# Interface mutations in a minibinder against a Trueperaceae cupin

The target was a cupin domain-containing protein from a Trueperaceae bacterium.

Target sequence: MSLTRYDLAAAFAPSESGASRKLLISAPGLKVLYLSLMPGQGMPVHNHPGCTVTIQGMVGEATVWLEGEAHRLTSQELVTFSGELSVSPRNLSDAPAGVLISLVEAPMSTP

Starting binder sequence: SYLSPEEQAANERMFAAAHEAHRMVKNEPEKYTEEDFRRMGAGMSPKDREEFLKMARSVLRRFR

Modelled complex:
Amino acid sequence: MSLTRYDLAAAFAPSESGASRKLLISAPGLKVLYLSLMPGQGMPVHNHPGCTVTIQGMVGEATVWLEGEAHRLTSQELVTFSGELSVSPRNLSDAPAGVLISLVEAPMSTP
Amino acid sequence: SYLSPEEQAANERMFAAAHEAHRMVKNEPEKYTEEDFRRMGAGMSPKDREEFLKMARSVLRRFR
């Protein structure tokens, strides 16, 4: 069995040309991506039908806009929500921000 | 879900205003009040204006 290692400090790569999305893991039922945002950047409002979403703060301060409510997210904080909900990760601060996002397909729960 | 181009543009304007509110209050913490931001959001839809004001209040609490 092989192990794949990812250096998340190296994944953080904010860009003045726009929000930076790096797809780190793409496996059956799982995507993990690193989102880097210069001040004022973000992703448009969208959702991820069929998934459970996690967003972990990595660098600086992000705002997770979820169904019309803003949720501040900093390093060491993790939020989770249904992918059916509309979300927009944003950087409303004056410094670069980074978040780690997991998209997990959410089949009907069975033991 | 997919937003129409008009809805997307309105949403982007709301977030741009929220980013500007952060800059304004951080740079001049005692200059602005919630009423100033209420006026700043006057051109937004009622829903967007209320969401903008929630963000502006949060910024005012953090830097005042």

All structures and effects on binding described here were computed, not measured.

## The binder's N-terminal loop

With Ser1Thr, predicted binding dropped relative to the starting design, which served as the first reference. Binder Ser1 had formed a backbone hydrogen bond with target Asn47, whereas threonine only grazed target Val45, His46 and Asn47. The branched side chain may have made that bond harder to form.

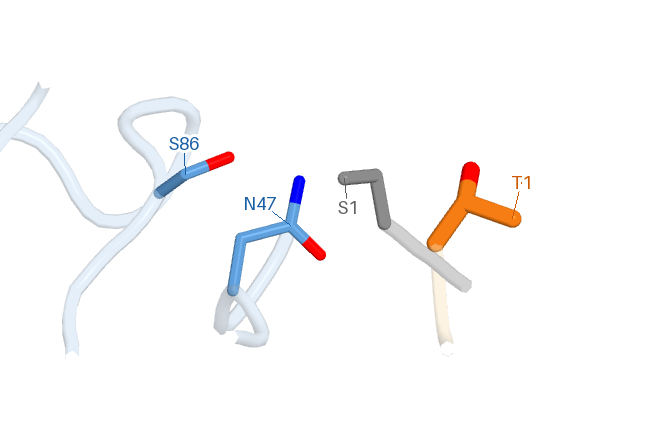
Ser1Thr near target Asn47 and Ser86, with the old side chain in gray, the new one in orange and target residues in blue. These views use one predicted model apiece and draw its polar contacts as dashes; the discussion ignores those that don't recur across predictions.

Ser1Asn with Ala18Leu weakened predicted binding. Binder Asn1 hydrogen-bonded to target Asn47, both backbone to backbone and through a further bond. In helix 1, Leu18 kept the alanine's contact with target Leu92 and also reached target Trp65. These contacts did not explain the decline, and neither mutation was tested alone.

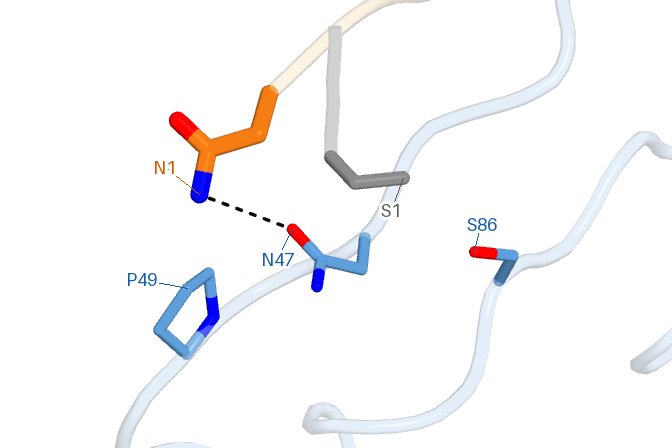
Ser1Asn beside target Asn47, Pro49 and Ser86.

## Helix 3 and contacts across the interface

When Met55Arg was modeled, the complex was destabilized. In helix 3, Met55 had rested against target Ala70, while arginine lay against target Trp65 and Gly68 in a shifted pose. Binder Ser58 gained a hydrogen bond to target Glu69 and Phe15 reached target Val45, but binder Leu3, Ala18 and His19 lost their packing on target Val45, Leu92 and Pro39, respectively. The new charge found no salt bridge, and the lost packing probably outweighed the gains.

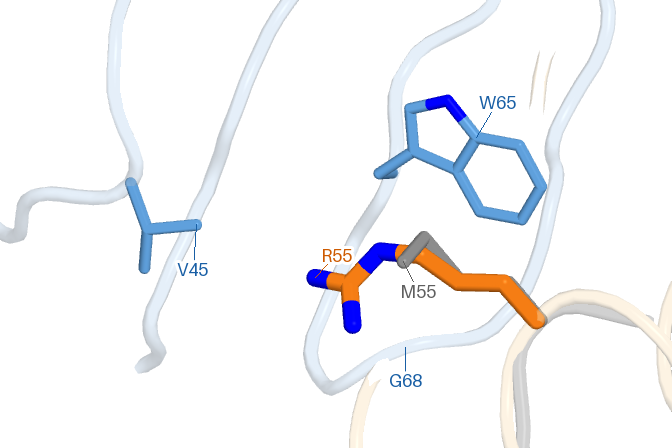
Met55Arg with target Val45, Trp65 and Gly68, the old binder superposed on the new pose.

For Leu3Tyr with Glu51Tyr, binding was expected to fall. Binder Leu3 had covered target Val45, and Glu51 in helix 3 had lain against target Trp65 and Gly68. The mutant could not be placed reliably on the target, so its contacts were unknown. Either ring might have been too bulky for its site.

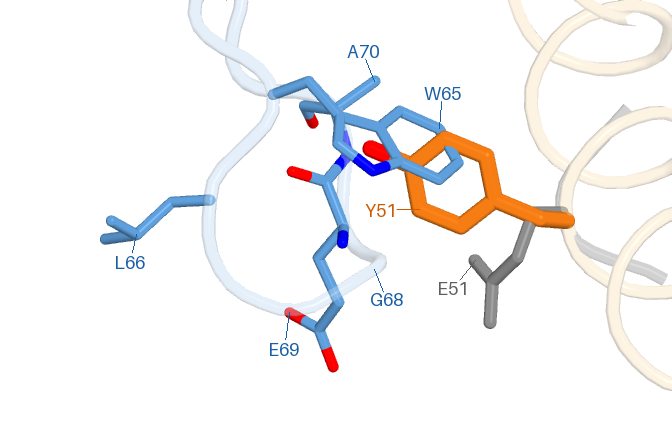
Glu51Tyr near target Trp65, Gly68 and Ala70, with the mutant superposed on the reference pose.

The combination of Leu3Phe, Glu12Arg, Glu51Lys and Arg62Gln was predicted to be strongly detrimental. No dependable binding mode emerged. In the reference, binder Glu12 formed a salt bridge with target Arg90, and binder Arg62 formed one with target Glu61. The mutations removed the charges needed for both, and Arg12 would have faced another arginine. This was a plausible cause, although the changes at positions 3 and 51 could also have contributed.

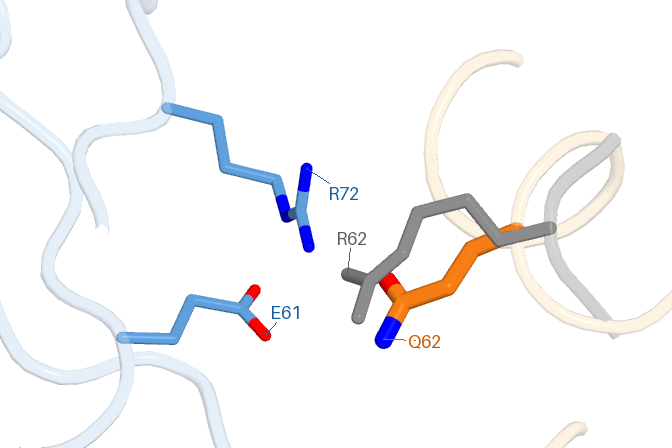
Arg62Gln beside target Glu61 and Arg72, with the mutant superposed on the reference pose.

## Helices 1 and 3 around target Val45 and Trp65

The Gln8Lys mutant appeared, in the prediction, to bind far less strongly than the reference. Gln8, in helix 1, had only brushed target Pro44 and Val45, yet with lysine the binder had no well-defined pose. So light a contact did not explain the effect, though a positive charge may have been unfavorable beside these nonpolar residues.

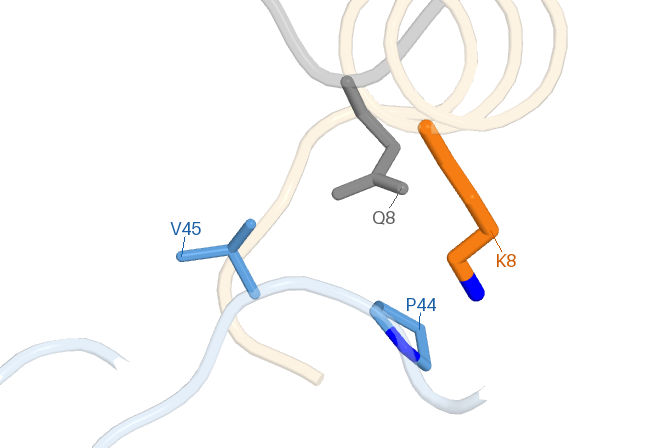
Gln8Lys next to target Pro44 and Val45.

Given Glu51Tyr and Met55Ile, modeled binding dropped sharply. Both mutations altered the face of helix 3 that had met target Trp65, Gly68 and Ala70, and the resulting placement was uncertain. Tyrosine at 51 had again accompanied a decline, hinting at limited room. Isoleucine, which branches close to the backbone, might also have fitted less well than flexible methionine.

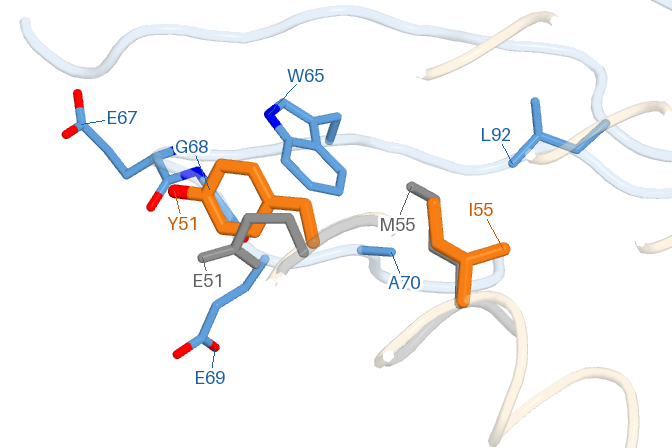
Glu51Tyr and Met55Ile near target Trp65, Gly68 and Ala70, with the mutant superposed on the reference pose.

Together, Gln8Phe, Phe15Trp, Glu51Phe and Arg62Lys greatly weakened predicted binding. Binder Phe15, in helix 1, had nestled against target Trp65, Ser88 and Arg90. Enlarging it while adding rings at 8 and 51 may have crowded the interface, although lysine preserved the charge at 62. Without a trustworthy pose, no single mutation could be held responsible.

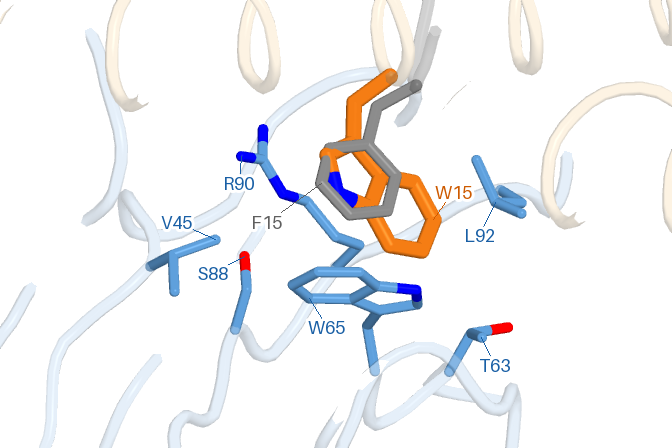
Phe15Trp among target Val45, Trp65, Ser88 and Arg90.

When Glu51Ser was modeled, the complex was stabilized. Where glutamate had simply leaned on target Trp65 and Gly68, serine hydrogen-bonded to Trp65 and to the Gly68 backbone. Binder Lys54 also gained a salt bridge with target Glu69. A short hydroxyl side chain apparently suited this spot, and removing a negative charge near Glu69 may have helped. This mutant became the reference.

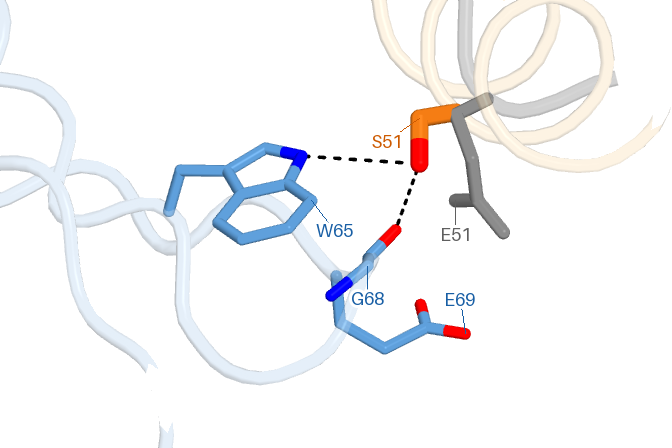
Glu51Ser with target Trp65, Gly68 and Glu69.

For Glu12Val, His22Met, Ser51Phe and Arg62Lys together, binding was expected to fall steeply. The mutant had no reliable orientation on the target. Valine could not keep the salt bridge to target Arg90, and phenylalanine lacked the hydroxyl of binder Ser51. Methionine replaced a histidine that had lain against target Leu92 and Ser93. The individual effects could not be separated, but every mutant with a ring at 51 had now fared poorly.

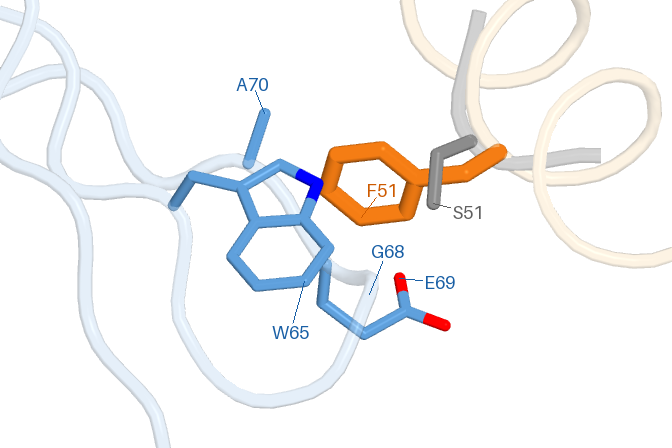
Ser51Phe near target Trp65, Gly68, Glu69 and Ala70, with the mutant superposed on the reference pose.

Gln8Ser was judged essentially inconsequential for predicted binding. Serine gave up the faint contact with target Pro44 and Val45 and made no persistent one of its own, while binder Met55 gained packing on target Trp65. The glutamine therefore seemed to contribute little directly. The reference was retained, with Gln8.

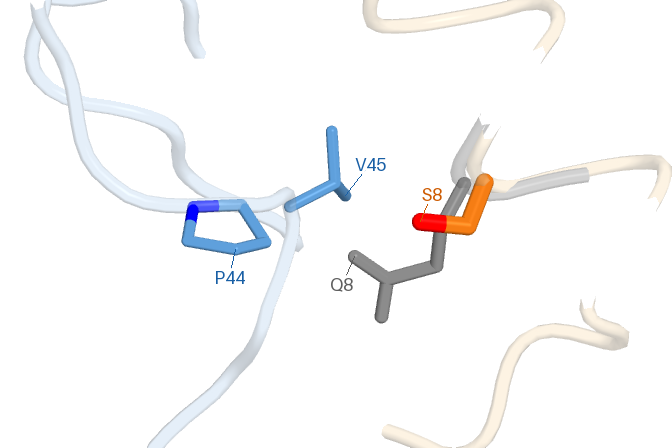
Gln8Ser near target Pro44 and Val45.

The mutant carrying Phe15Tyr and Arg62Val was predicted to bind more strongly than the reference. Binder Tyr15 kept the ring's contacts with target Trp65, Ser88 and Arg90 and added Val45. Val62 gave up the salt bridge to target Glu61 but no longer put a positive charge beside target Arg72, against which it packed and made a backbone hydrogen bond.

The pose shifted, bringing binder Asn11 onto target Val45 and Lys54 within hydrogen-bonding reach of the target Glu67 backbone. Binder Ala18 moved from target Leu92 to Trp65, while Leu3 and Met14 lost their packing. Relief of charge repulsion may have helped, but this mutant did not separate the two mutations. Both were carried forward.

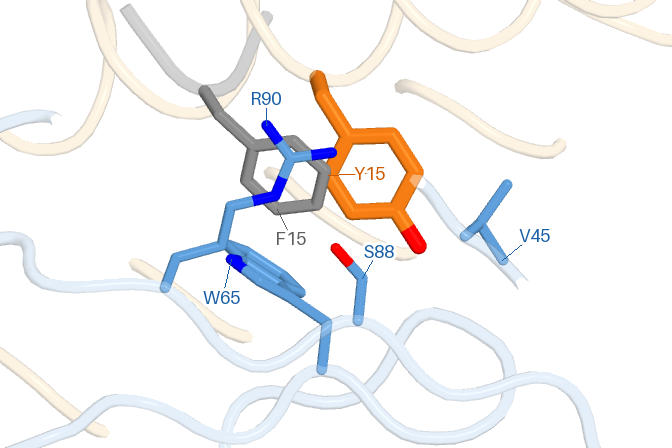
Phe15Tyr among target Val45, Trp65, Ser88 and Arg90.

With Gln8Asn, predicted binding rose. Like glutamine, asparagine made only glancing contact with target Pro44. The gains lay in the binder's N-terminal loop, where Ser1 formed a main-chain hydrogen bond with target Asn47 and Tyr2 settled against target Pro44 and His46. The shorter amide may have acted indirectly, by helping to seat that loop. Asn8 entered the reference.

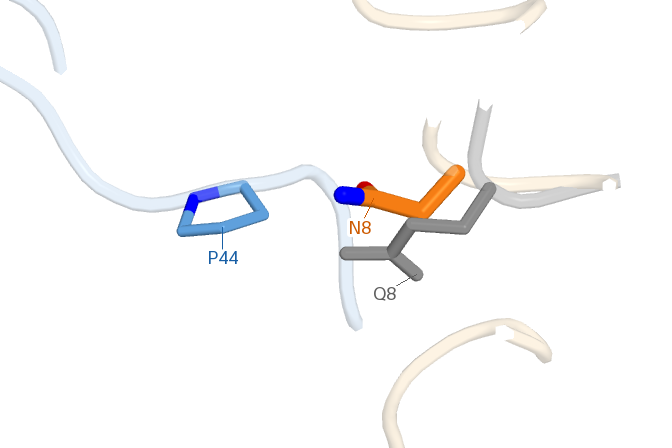
Gln8Asn beside target Pro44.

## The surface from target Trp65 to Arg72

Met55Tyr greatly weakened predicted binding. In this reference, methionine lay against target Trp65 and Gly68, whereas tyrosine spanned Trp65, Ala70 and Leu92 and the pose shifted. Binder Met14 gained contact with target Trp65, and His19 with target Pro39 and Gly40. However, binder Ser1 lost its main-chain bond to target Asn47, Tyr2 left target Pro44, and Ala18 left Trp65. In this background, accommodating the ring seemed to cost too much elsewhere.

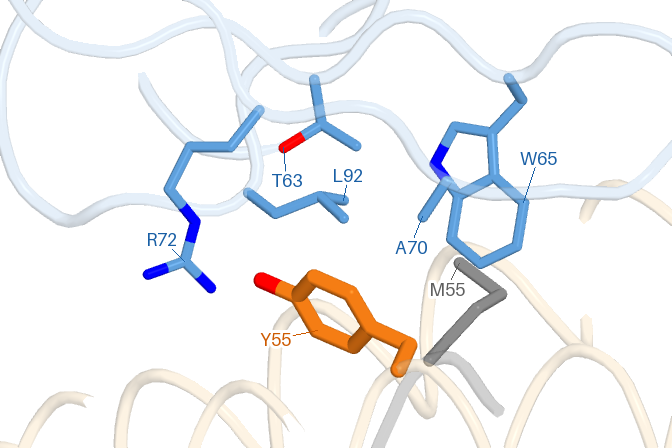
Met55Tyr with target Trp65, Ala70 and Leu92, the old binder superposed on the new pose.

When Val62Arg was modeled, the complex was strongly destabilized. Arginine restored the salt bridge to target Glu61 and, like valine, packed on target Arg72, but it also brought the two positive charges together again. Binder Phe63 lost its contacts with target Arg72 and Leu92. With the rest of this reference unchanged, the salt bridge apparently did not repay those costs.

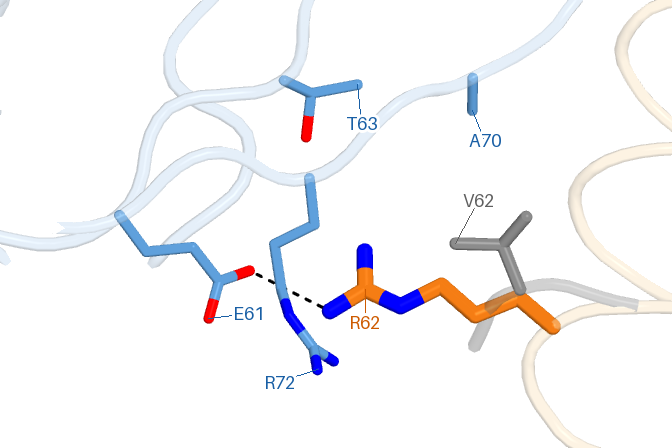
Val62Arg near target Glu61, Thr63, Ala70 and Arg72.

For Asn11Thr, Tyr15Phe, Met55Tyr and Val62Arg together, binding was expected to rise. Binder Thr11 touched target Val45 more lightly than asparagine had, while Phe15 added Val45 to the tyrosine's contacts with target Trp65, Ser88 and Arg90. Tyr55 again spanned target Trp65, Ala70 and Leu92, and Arg62 again paired with target Glu61 close to Arg72. In the shifted pose, binder Met14, Ala18 and His19 gained packing on target Trp65, Leu92 and Pro39, respectively. Binder Lys54 and Ser58 lost hydrogen bonds to target Glu67 and Glu69.

Met55Tyr and Val62Arg had each been very unfavorable alone, so their effects evidently depended on the surrounding residues. Phe15 may have permitted a pose that suited them, but no mutant isolated its role. All four mutations were carried forward.

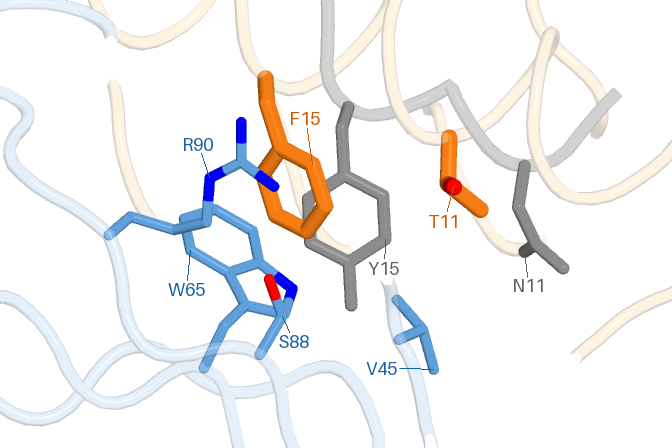
Tyr15Phe and Asn11Thr near target Val45, Trp65, Ser88 and Arg90.

## Contacts around target Leu92

Tyr55Gly was predicted to be highly detrimental. Glycine retained none of the ring's packing on target Trp65, Ala70 and Leu92, and binder Ala18 also lost contact with Trp65. The mutation probably left a hydrophobic patch uncovered and may have loosened helix 3, since glycine forms helices poorly. In this background the tyrosine appeared important, and it was kept.

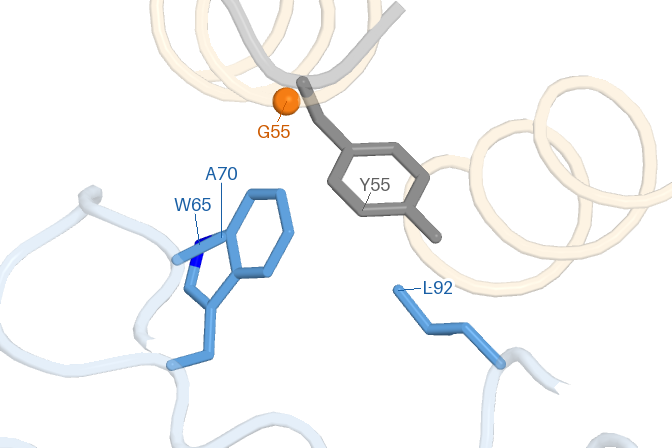
Tyr55Gly with target Trp65, Ala70 and Leu92.

The His19Asp mutant was expected to bind far less strongly than the reference. His19, in helix 1, had fitted against target Pro39, Gly40 and Leu92 and hydrogen-bonded to the target Ser93 backbone. With aspartate, no convincing pose was found. A short, negatively charged side chain probably could neither replace the ring's packing nor sit comfortably near backbone carbonyls.

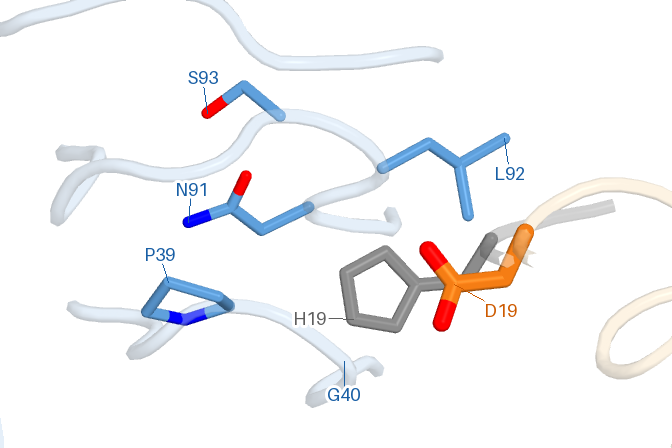
His19Asp near target Pro39, Gly40, Leu92 and Ser93.

## The complete interface

The best design differed from the start by Gln8Asn, Asn11Thr, Glu51Ser and Met55Tyr, with positions 15 and 62 back at their original residues. It was predicted to bind far better than the starting design, through a confidently modeled interface.

Final binder sequence: SYLSPEENAATERMFAAAHEAHRMVKNEPEKYTEEDFRRMGAGMSPKDRESFLKYARSVLRRFR

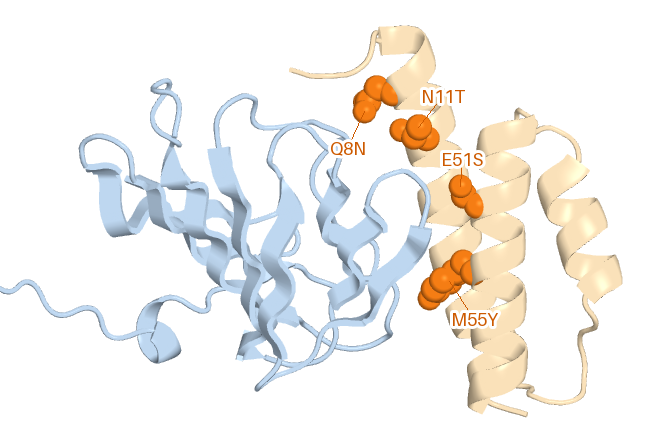
The final complex, with the target in pale blue, the binder in pale orange and side chains that differ from the start as orange spheres.

The predictions favored covering target Trp65 and Leu92 with nonpolar side chains, here binder Met14, Phe15, Ala18 and Tyr55. Position 15 accepted phenylalanine or tyrosine in different backgrounds. Tyrosine at 55 was favored only in combination with other mutations, after which removing its ring was costly.

Around this core, the predictions favored a small hydroxyl side chain at binder position 51, next to target Trp65 and Gly68, and histidine at 19 against the target loops bearing Pro39 and Ser93. Ser1 bonded to target Asn47, Tyr2 and Leu3 covered target Pro44 to His46, and neutral asparagine was preferred at 8. Salt bridges joined binder Glu12, Lys26, Lys54 and Arg62 to target Arg90, Asp94, Glu69 and Glu61, respectively, although the first three were never tested singly. Position 62 faced both charges, and the choice between valine and arginine depended on the rest of the binder.

The predictions argued against threonine at 1, lysine at 8, aspartate at 19, and arginine or glycine at 55. Large side chains at 51 and loss of the acid at 12 were also suspect, though seen only alongside other mutations. Above all, they favored evaluating positions 15, 55 and 62 together, because a side chain that was unfavorable in one background could belong to the best design in another.